# Mutating a minibinder against a Lea14 homolog

The target is the desiccation protectant protein Lea14 homolog from Mesangiospermae.

Target sequence: MSQLLDKAKNYVAEKVTNMPKPEASVTDVDFKRVSRDSVEYLAKVSVSNPYSTPIPICEIKYSLKSAGKEIASGTIPDPGSLKASDTTMLDVPVKVPHSILLSLAKDIGADWDIDYQLDLGLVIDLPVIGNFTIPLSQKGEIKLPTLSDMFA

Starting binder, 94 residues: SVRAAFREFARRFRDYLTSGDPEEALEAVISSFAQFILALIGDDDEEDVEELREFLEGIGRDDRSLFFVLAFDVRSDFSDYFDDDDDDDDFLSA

Predicted complex (target, then binder):
């Protein structure tokens, strides 16, 4: 194996190790309504694309958890492409059963800052490869609107 | 040249995304990527091209998405550096 070939392989290996990935985070949570069995929110999720080429996405699968409990999951159909070298904002519906919300309130305390884990699957449909998923996992903290915010 | 090798890689990558014969097109992306990396390093040995191709295929053997993300990242990294000769025409001007 030539010394130059070794250098090329090392470049590729280092590139794979240090490869930037799309990142996602919950940037805001808006109140929508209270229903008989749940409170509904709309989470604003930012997804960054560090690449100079748009990423064509056929769907986004999501799971949002807090305190070990899943508080939202679903699929966003046909979200379009992630803009090159930019951030795309997604509206993620969050439907939290009253029992789970009460459990979170016990764990969170008065200011309702929740720790969350957001898992996204960016589903891409490519020739030959077929459907594949770029997994993203982000942890963070966001203020969840309280019931008093509904009555103010 | 390094610029010519990059432009060929970028063209093959673009063509792969829209190809009617995607298996052949994917092989062309892997080959042009290998040629670009070796040109960047300064290696003109044709046997090294094949060995690097095999190494790249090994990276993606369980999950072809890893090569795809790698190709995206390298395309992004070198796009501004090599795109100032802009007769590639279409989307590279965007």
């Amino acid at each position: 194996m030539s010394q130059l070939l070794d250098k090329a392989k090392n470049y590729v290996a280092e590139k794979v190790t240090n490869m930037p990935k799309p990142e996602a985070s919950v940037t805001d949570v808006d109140f929508k309504r209270v229903s008989r069995d749940s409170v509904e929110y709309l989470a604003k999720v930012s997804v960054s694309n560090p690449y100079s080429t748009p990423i064509p996405i056929c769907e986004i699968k999501y799971s949002l958890k807090s305190a070990g409990k899943e508080i939202a999951s679903g699929t966003i159909p046909d979200p379009g492409s992630l803009k090159a070298s930019d951030t795309t904002m997604l509206d993620v519906p969050v439907k939290v059963p009253h029992s789970i919300l009460l459990s979170l309130a016990k764990d969170i305390g008065a200011d309702w800052d929740i720790d969350y884990q957001l898992d996204l699957g960016l589903v891409i449909d490519l020739p030959v490869i077929g459907n594949f998923t770029i997994p993203l996992s982000q942890k963070g903290e966001i203020k969840l609107p309280t019931l008093s915010d509904m009555f103010a | 040249s390094v610029r010519a090798a990059f432009r060929e890689f970028a063209r093959r990558f673009r063509d792969y995304l829209t190809s009617g014969d995607p298996e052949e097109a994917l092989e062309a992306v892997i080959s042009s990527f290998a040629q670009f990396i070796l040109a960047l390093i300064g290696d003109d040995d044709e046997e090294d091209v094949e060995e690097l191709r095999e190494f790249l295929e090994g990276i993606g053997r369980d999950d072809r998405s890893l090569f795809f993300v790698l190709a995206f990242d390298v395309r992004s990294d070198f796009s501004d550096y090599f795109d100032d000769d802009d007769d590639d025409d279409d989307f590279l001007s965007a």

Every structure and outcome here is a computer prediction, not a lab measurement.

## Candidate 1: V69->K

With V69->K, the binder is predicted to hold the target less firmly. V69, in the binder's fourth helix, rests against target M19. The lysine variant has no reliable pose, though a charge plausibly suits this greasy spot poorly. The starting design remains the current lead.

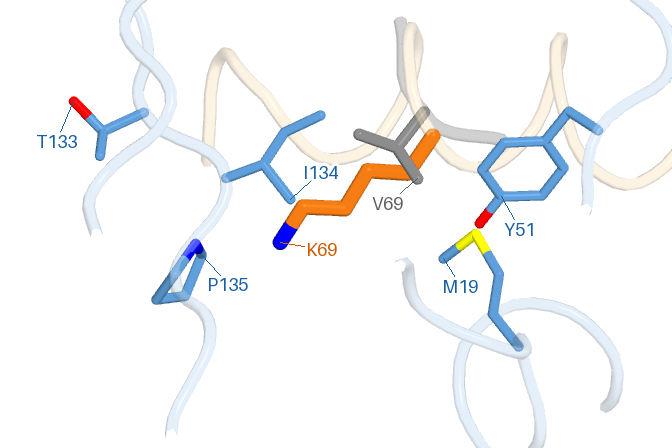
V69->K near target M19, Y51 and I134, with the old side chain gray, the new one orange and target residues blue. These views use one predicted model apiece and draw its polar contacts as dashes; only those that persist from model to model count as bonds in the text.

## Candidate 2: I37->Q/D43->W/L66->Y

Taken together, I37->Q/D43->W/L66->Y appears to disfavor predicted binding. In the current lead, helix 2's I37 meets target A8 and Y11, loop residue D43 meets target L4, and helix 4's L66 meets target V16. Added polarity or bulk could disturb these contacts, but the variant's placement is too uncertain to tell.

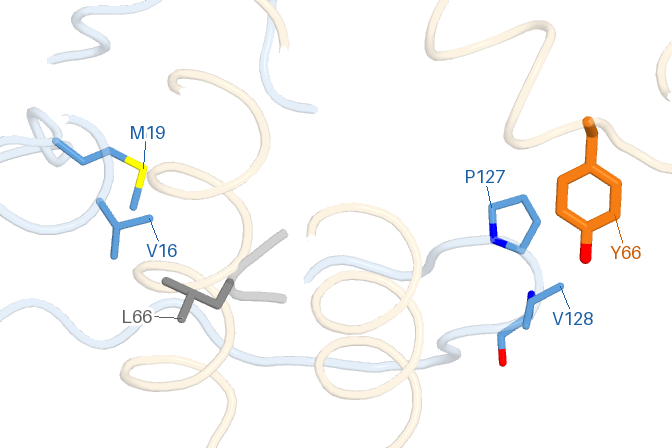
L66->Y, overlaid on the earlier pose, near target V16 and M19.

## Candidate 3: I41->Q/F55->Y/V69->L

The I41->Q/F55->Y/V69->L variant probably binds far better, according to the prediction. Q41 in helix 2 keeps isoleucine's contacts with target K7 and A8 but lets go of L4. Y55 in helix 3 lies against target K9 and V12, as phenylalanine did.

Where valine reached only target M19, L69 also reaches K21, P22, Y51 and I134. The longer hydrophobic side chain may fill this patch better, although the gain belongs to the trio. Binder L38 and L40 also pick up contacts with the target's helix. All three mutations are carried forward.

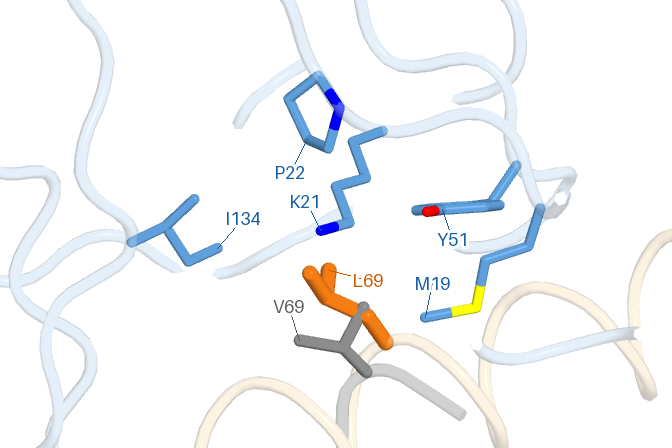
V69->L among target M19, K21, P22, Y51 and I134.

## Candidate 4: L17->Y/E51->R/L66->P

With L17->Y/E51->R/L66->P, the modelled grip is much weaker. Binder loop residue 17 goes from grazing target T53 and L126 to resting on L126 and I129, while its neighbor Y16 loses target L126 and P127, including a backbone hydrogen bond. Position 51 in helix 3 still touches target L5.

P66 gives up target V16 and only brushes M19. Proline lacks a backbone NH and may unsettle helix 4, though its effect is not isolated.

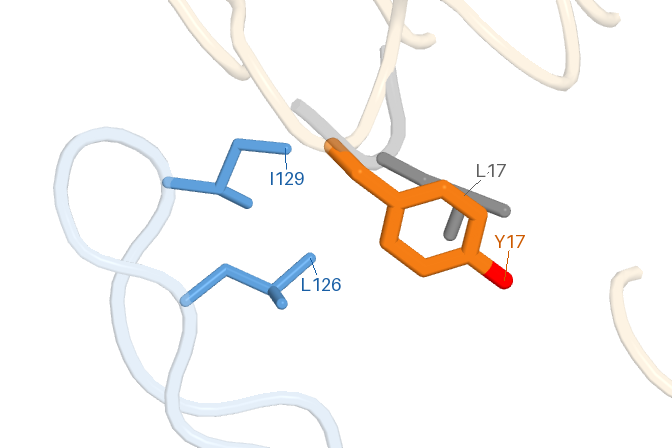
L17->Y beside target L126 and I129, with the old binder overlaid on the new pose.

## Candidate 5: Y16->M/Q41->F/D43->E

As a set, Y16->M/Q41->F/D43->E appears to strongly disfavor predicted binding. Y16 in helix 1 lies against target L126 and P127 and hydrogen-bonds to P127's backbone. Methionine has no hydroxyl to offer and touches I129 instead. F41 adds target Y11 to K7 and A8, but binder L40 loses Y11, and E43 stays on target L4. Losing the tyrosine is one plausible cause among these changes.

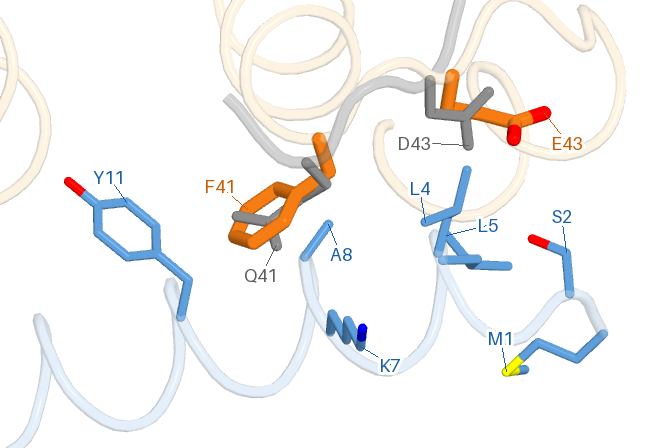
Q41->F/D43->E near target L4, K7, A8 and Y11.

## Candidate 6: D43->N

The D43->N variant probably binds worse, going by the model. Both side chains touch target L4, so the main local change is the lost negative charge. Farther off, binder Y16 and R64 lose their hydrogen bonds to the backbone of target P127 and I129. The local contacts do not explain the drop.

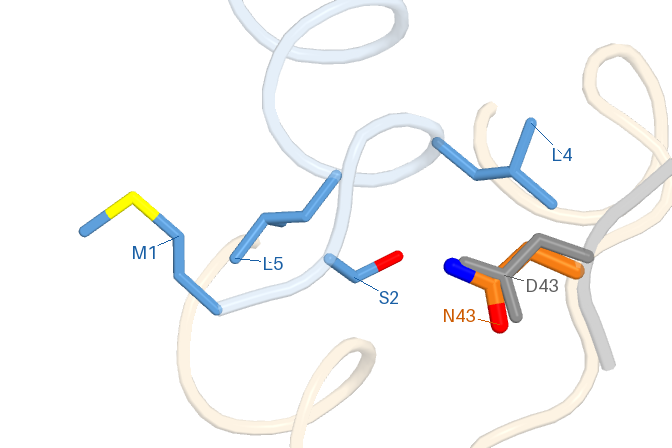
D43->N near target S2, L4 and L5.

## Candidate 7: S76->D

With S76->D, the binder is expected to hold the target less firmly. Like serine, aspartate at this helix 4 position touches target Y51 and S52 and hydrogen-bonds to S52's backbone, and it adds a bond to the S52 side chain. Binder F68 and V74 gain contacts too, but Y16 loses target P127 and L40 loses target Y11. Those losses, or the cost of partly burying a charge, may outweigh the gains.

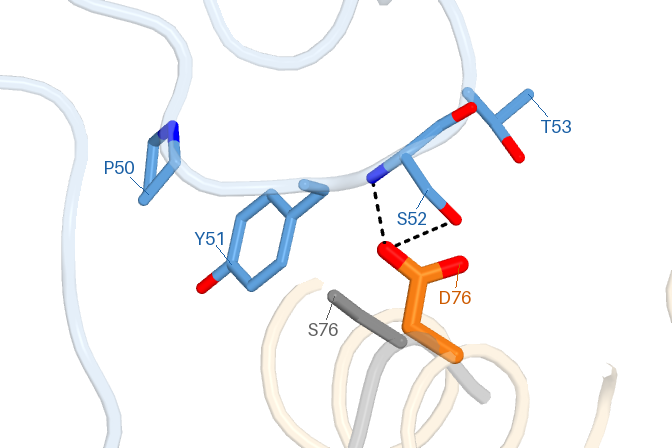
S76->D beside target Y51 and S52.

## Candidate 8: I59->M

Taken on its own, I59->M appears to sharply disfavor predicted binding. I59 in helix 3 only grazes target V12, and the variant cannot be placed with confidence. So light a contact hardly explains the result. Perhaps the branched isoleucine supports the binder's own fold.

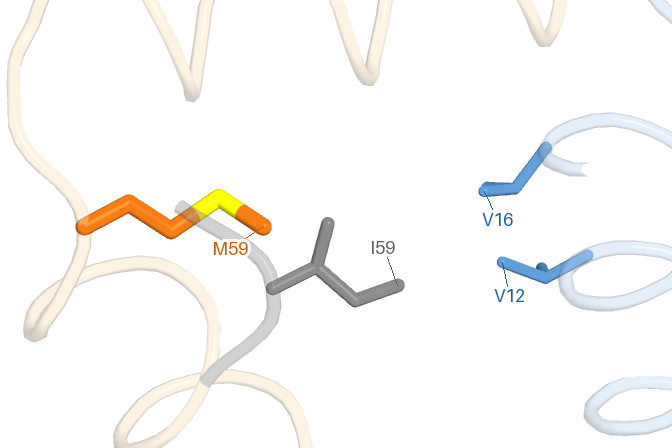
I59->M, overlaid on the earlier pose, near target V12 and V16.

## Candidate 9: R75->Y

The R75->Y variant is predicted to bind worse. In helix 4, both residues merely skim target S52 and T53, a polar edge that may suit flexible arginine better than a ring. Elsewhere, binder I37 loses target V12, R64 stops packing against target I129, and L52 trades target A8 for K9.

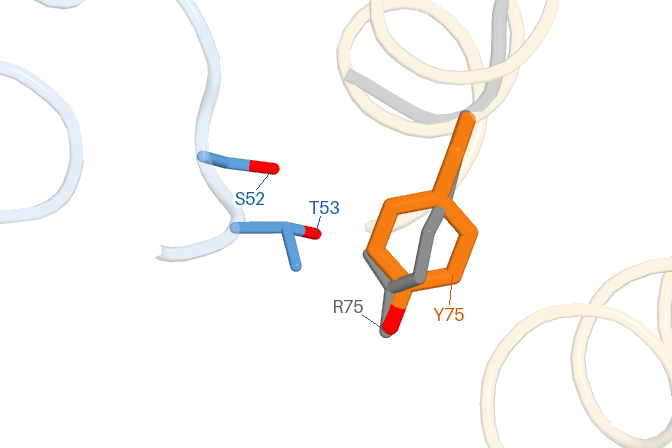
R75->Y beside target S52 and T53.

## Candidate 10: R64->P

With R64->P, the computed hold is weaker. R64, in the loop before helix 4, lies along target I129 and F132 and hydrogen-bonds to the backbone of I129 and N131. Proline keeps only F132. It has no hydrogen bond donor, which likely accounts for the drop.

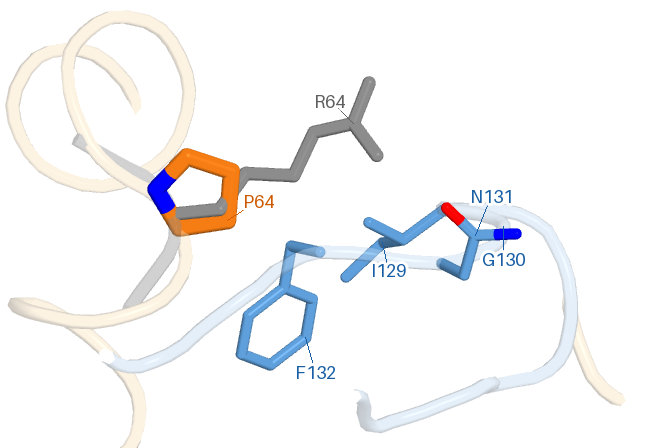
R64->P near target I129, N131 and F132.

## Candidate 11: L69->F

By itself, L69->F appears to disfavor predicted binding. The ring keeps target M19, Y51 and I134 and gains F132, but loses K21 and P22. Binder Y16, I37 and L40 also shed contacts. Shape seems to matter here as well as greasiness, and L69 stays.

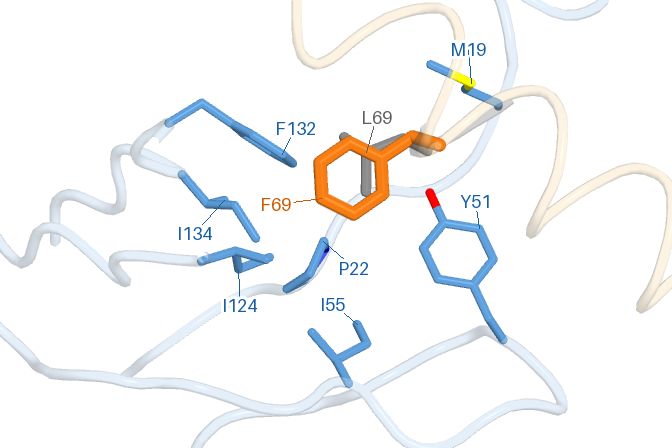
L69->F among target M19, P22, Y51, F132 and I134.

## Candidate 12: L66->F/F68->Q/F72->R

The L66->F/F68->Q/F72->R variant probably binds far worse, in the model's view. All three positions are in helix 4: L66 covers target V16, F68 covers L126, I129 and F132, and F72 covers Y51, T53 and I55. No dependable pose emerges for the variant. Putting polar side chains on this largely hydrophobic face is a likely cost, and the bulkier F66 may contribute.

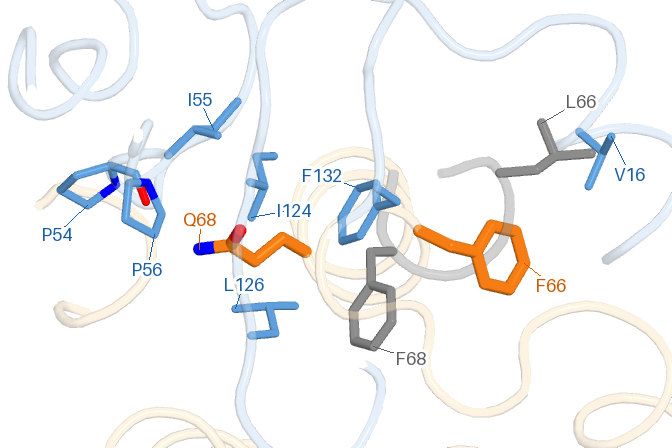
L66->F/F68->Q, overlaid on the earlier pose, near target V16, L126 and F132.

## Candidate 13: S65->F

With S65->F, the binder is predicted to grip less firmly. Serine in this binder loop touches target F132, and phenylalanine adds L126. But binder Y16 loses L126, while I37 and L52 lose contacts on the target's helix. The ring may crowd the interface and displace existing packing.

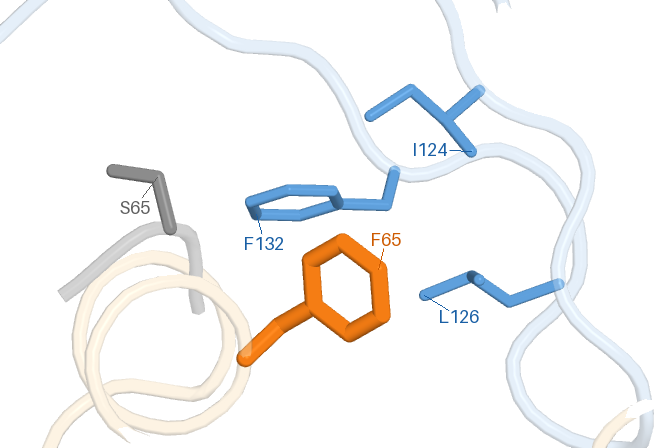
S65->F near target L126 and F132, with the old binder overlaid on the new pose.

## Candidate 14: F72->L/D73->S/L92->F

In combination, F72->L/D73->S/L92->F appears to favor predicted binding. L72 covers target Y51, T53 and I55 just as the larger ring did. S73 keeps target M19 and Y51 but gives up aspartate's salt bridge to K15, and binder V74 now touches that lysine. Position 92, in the binder's tail, has no lasting target contact either way.

Smaller side chains may seat helix 4 more comfortably, but no single mutation can claim the credit. This candidate becomes the current lead.

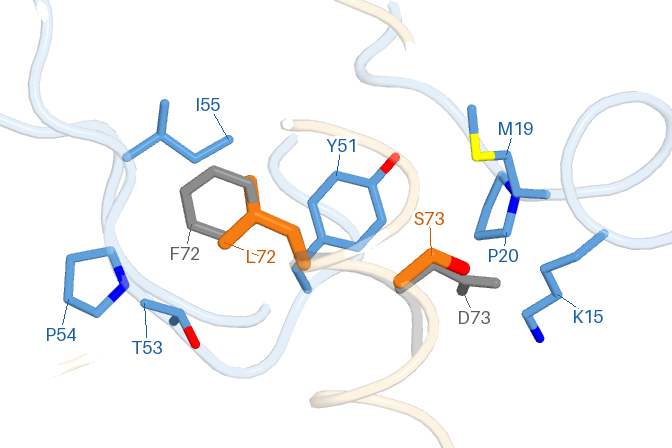
F72->L/D73->S near target K15, M19, Y51, T53 and I55.

## Candidate 15: L38->Y/Q41->A/F68->M

The L38->Y/Q41->A/F68->M variant is expected to bind much worse. Y38 in helix 2 adds target L4 to leucine's L5 and A8. A41, however, loses glutamine's packing on target K7 and A8 and only grazes L4 and K7. M68 keeps target F132 but loses I124 and L126. Thinner packing at two separate sites may be responsible.

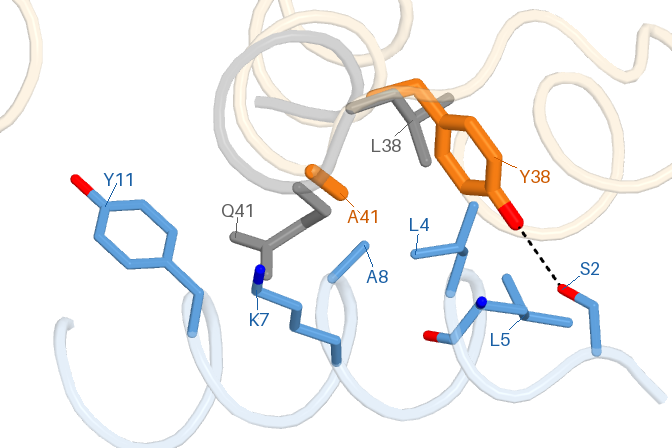
L38->Y/Q41->A near target L4, L5, K7 and A8.

## Candidate 16: E23->P/L40->K/L69->I

With E23->P/L40->K/L69->I, the modelled hold loosens. In helix 2, position 23 still touches target V128, but neighboring binder P22 loses P127 and V128. K40 only brushes target Y11, which leucine packed against. I69 keeps target M19 and I134 but drops Y51, perhaps because it branches closer to the backbone. Any of these could contribute.

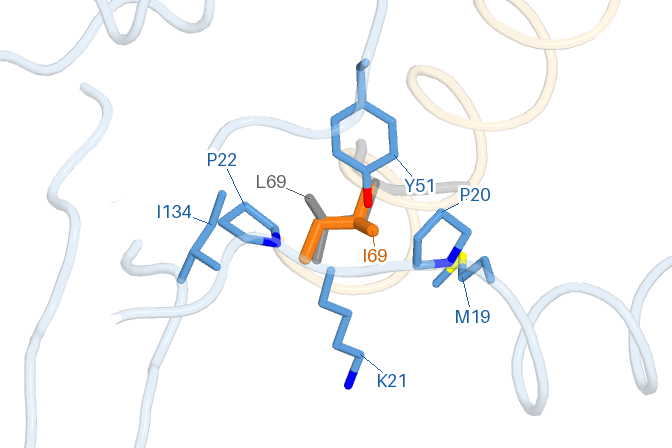
L69->I near target M19, Y51 and I134.

## Candidate 17: S65->G

Taken on its own, S65->G appears to favor predicted binding. Serine rested on target F132, whereas glycine only skims I129 and F132. Next door, binder R64 gains target G130 but loses its hydrogen bond to I129. Binder Q41 gains target L4, while I37 and L40 each shed a contact.

These trades do not clearly explain the gain. Since phenylalanine fared worse here, the loop may benefit from room or from glycine's backbone freedom. G65 joins the current lead.

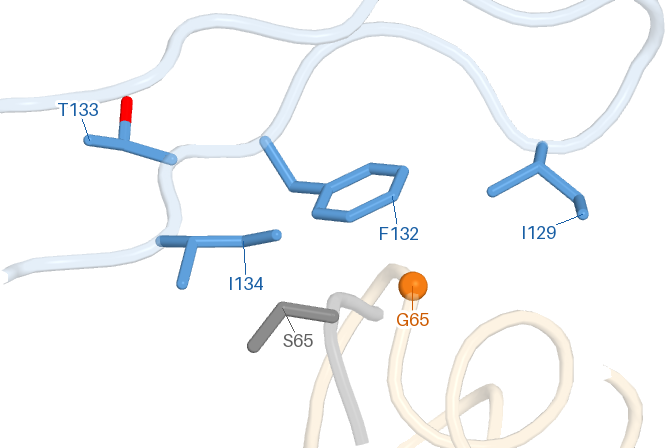
S65->G near target I129 and F132.

## Candidate 18: S79->L

The S79->L variant probably binds about equally, by prediction. Either side chain at this helix 4 position only grazes target S52, so leucine likely has little to bury. Binder S76 gains a hydrogen bond to S52 while R75 loses one. The mutation is not kept.

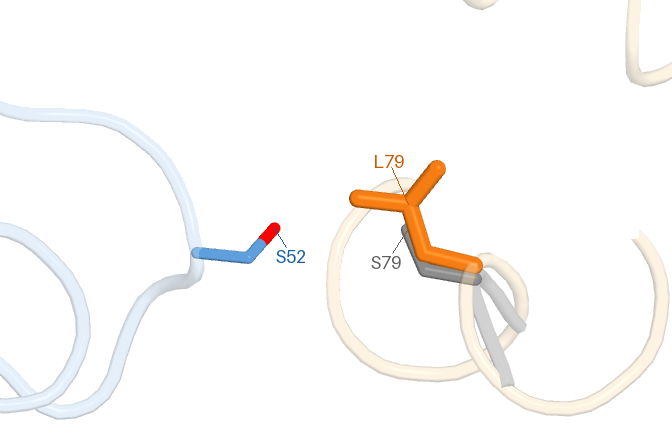
S79->L beside target S52.

## The final design

The best design is candidate 17, which carries I41->Q/F55->Y/S65->G/V69->L/F72->L/D73->S/L92->F. It has a confidently modelled interface and is predicted to bind far better than the start.

Final sequence: SVRAAFREFARRFRDYLTSGDPEEALEAVISSFAQFILALQGDDDEEDVEELREYLEGIGRDDRGLFFLLALSVRSDFSDYFDDDDDDDDFFSA

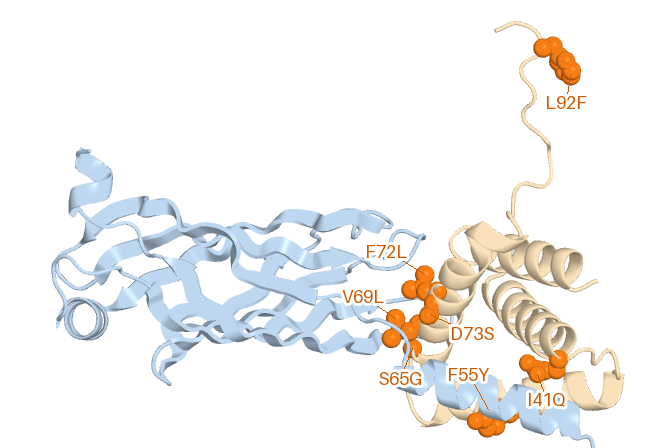
The final complex, with the target pale blue, the binder pale orange and the side chains changed from the start as orange spheres.

## What this target wants

Along the target's N-terminal helix, the predictions favor mostly hydrophobic cover. Binder I37, L38, Y55, L56, L66 and L70 meet target L5, A8, Y11, V12 and V16, with Q41 and D43 near target L4. Every set that replaced L66 fared worse, though none isolates it.

Binder helix 4 carries the neighboring patch. The predictions favor leucine at 69 against target M19 and I134, phenylalanine at 68 against L126, and a hydrophobic residue at 72 against Y51, T53 and I55. Polar residues line the edge: binder S73 touches target M19 and Y51, R75 and S76 hydrogen-bond to S52, and D77 pairs with K15.

At the target's P127 to F132 stretch, the predictions favor packing combined with hydrogen bonds to its backbone, supplied by binder Y16 and R64, with glycine at 65.

They disfavor lysine or phenylalanine at binder position 69, proline at 64, a ring at 65 or 75, aspartate at 76 and asparagine at 43. They also favor keeping I59, despite its faint contact. An added contact is no guarantee of better predicted binding, since several mutations gain one locally while the binder loses others elsewhere.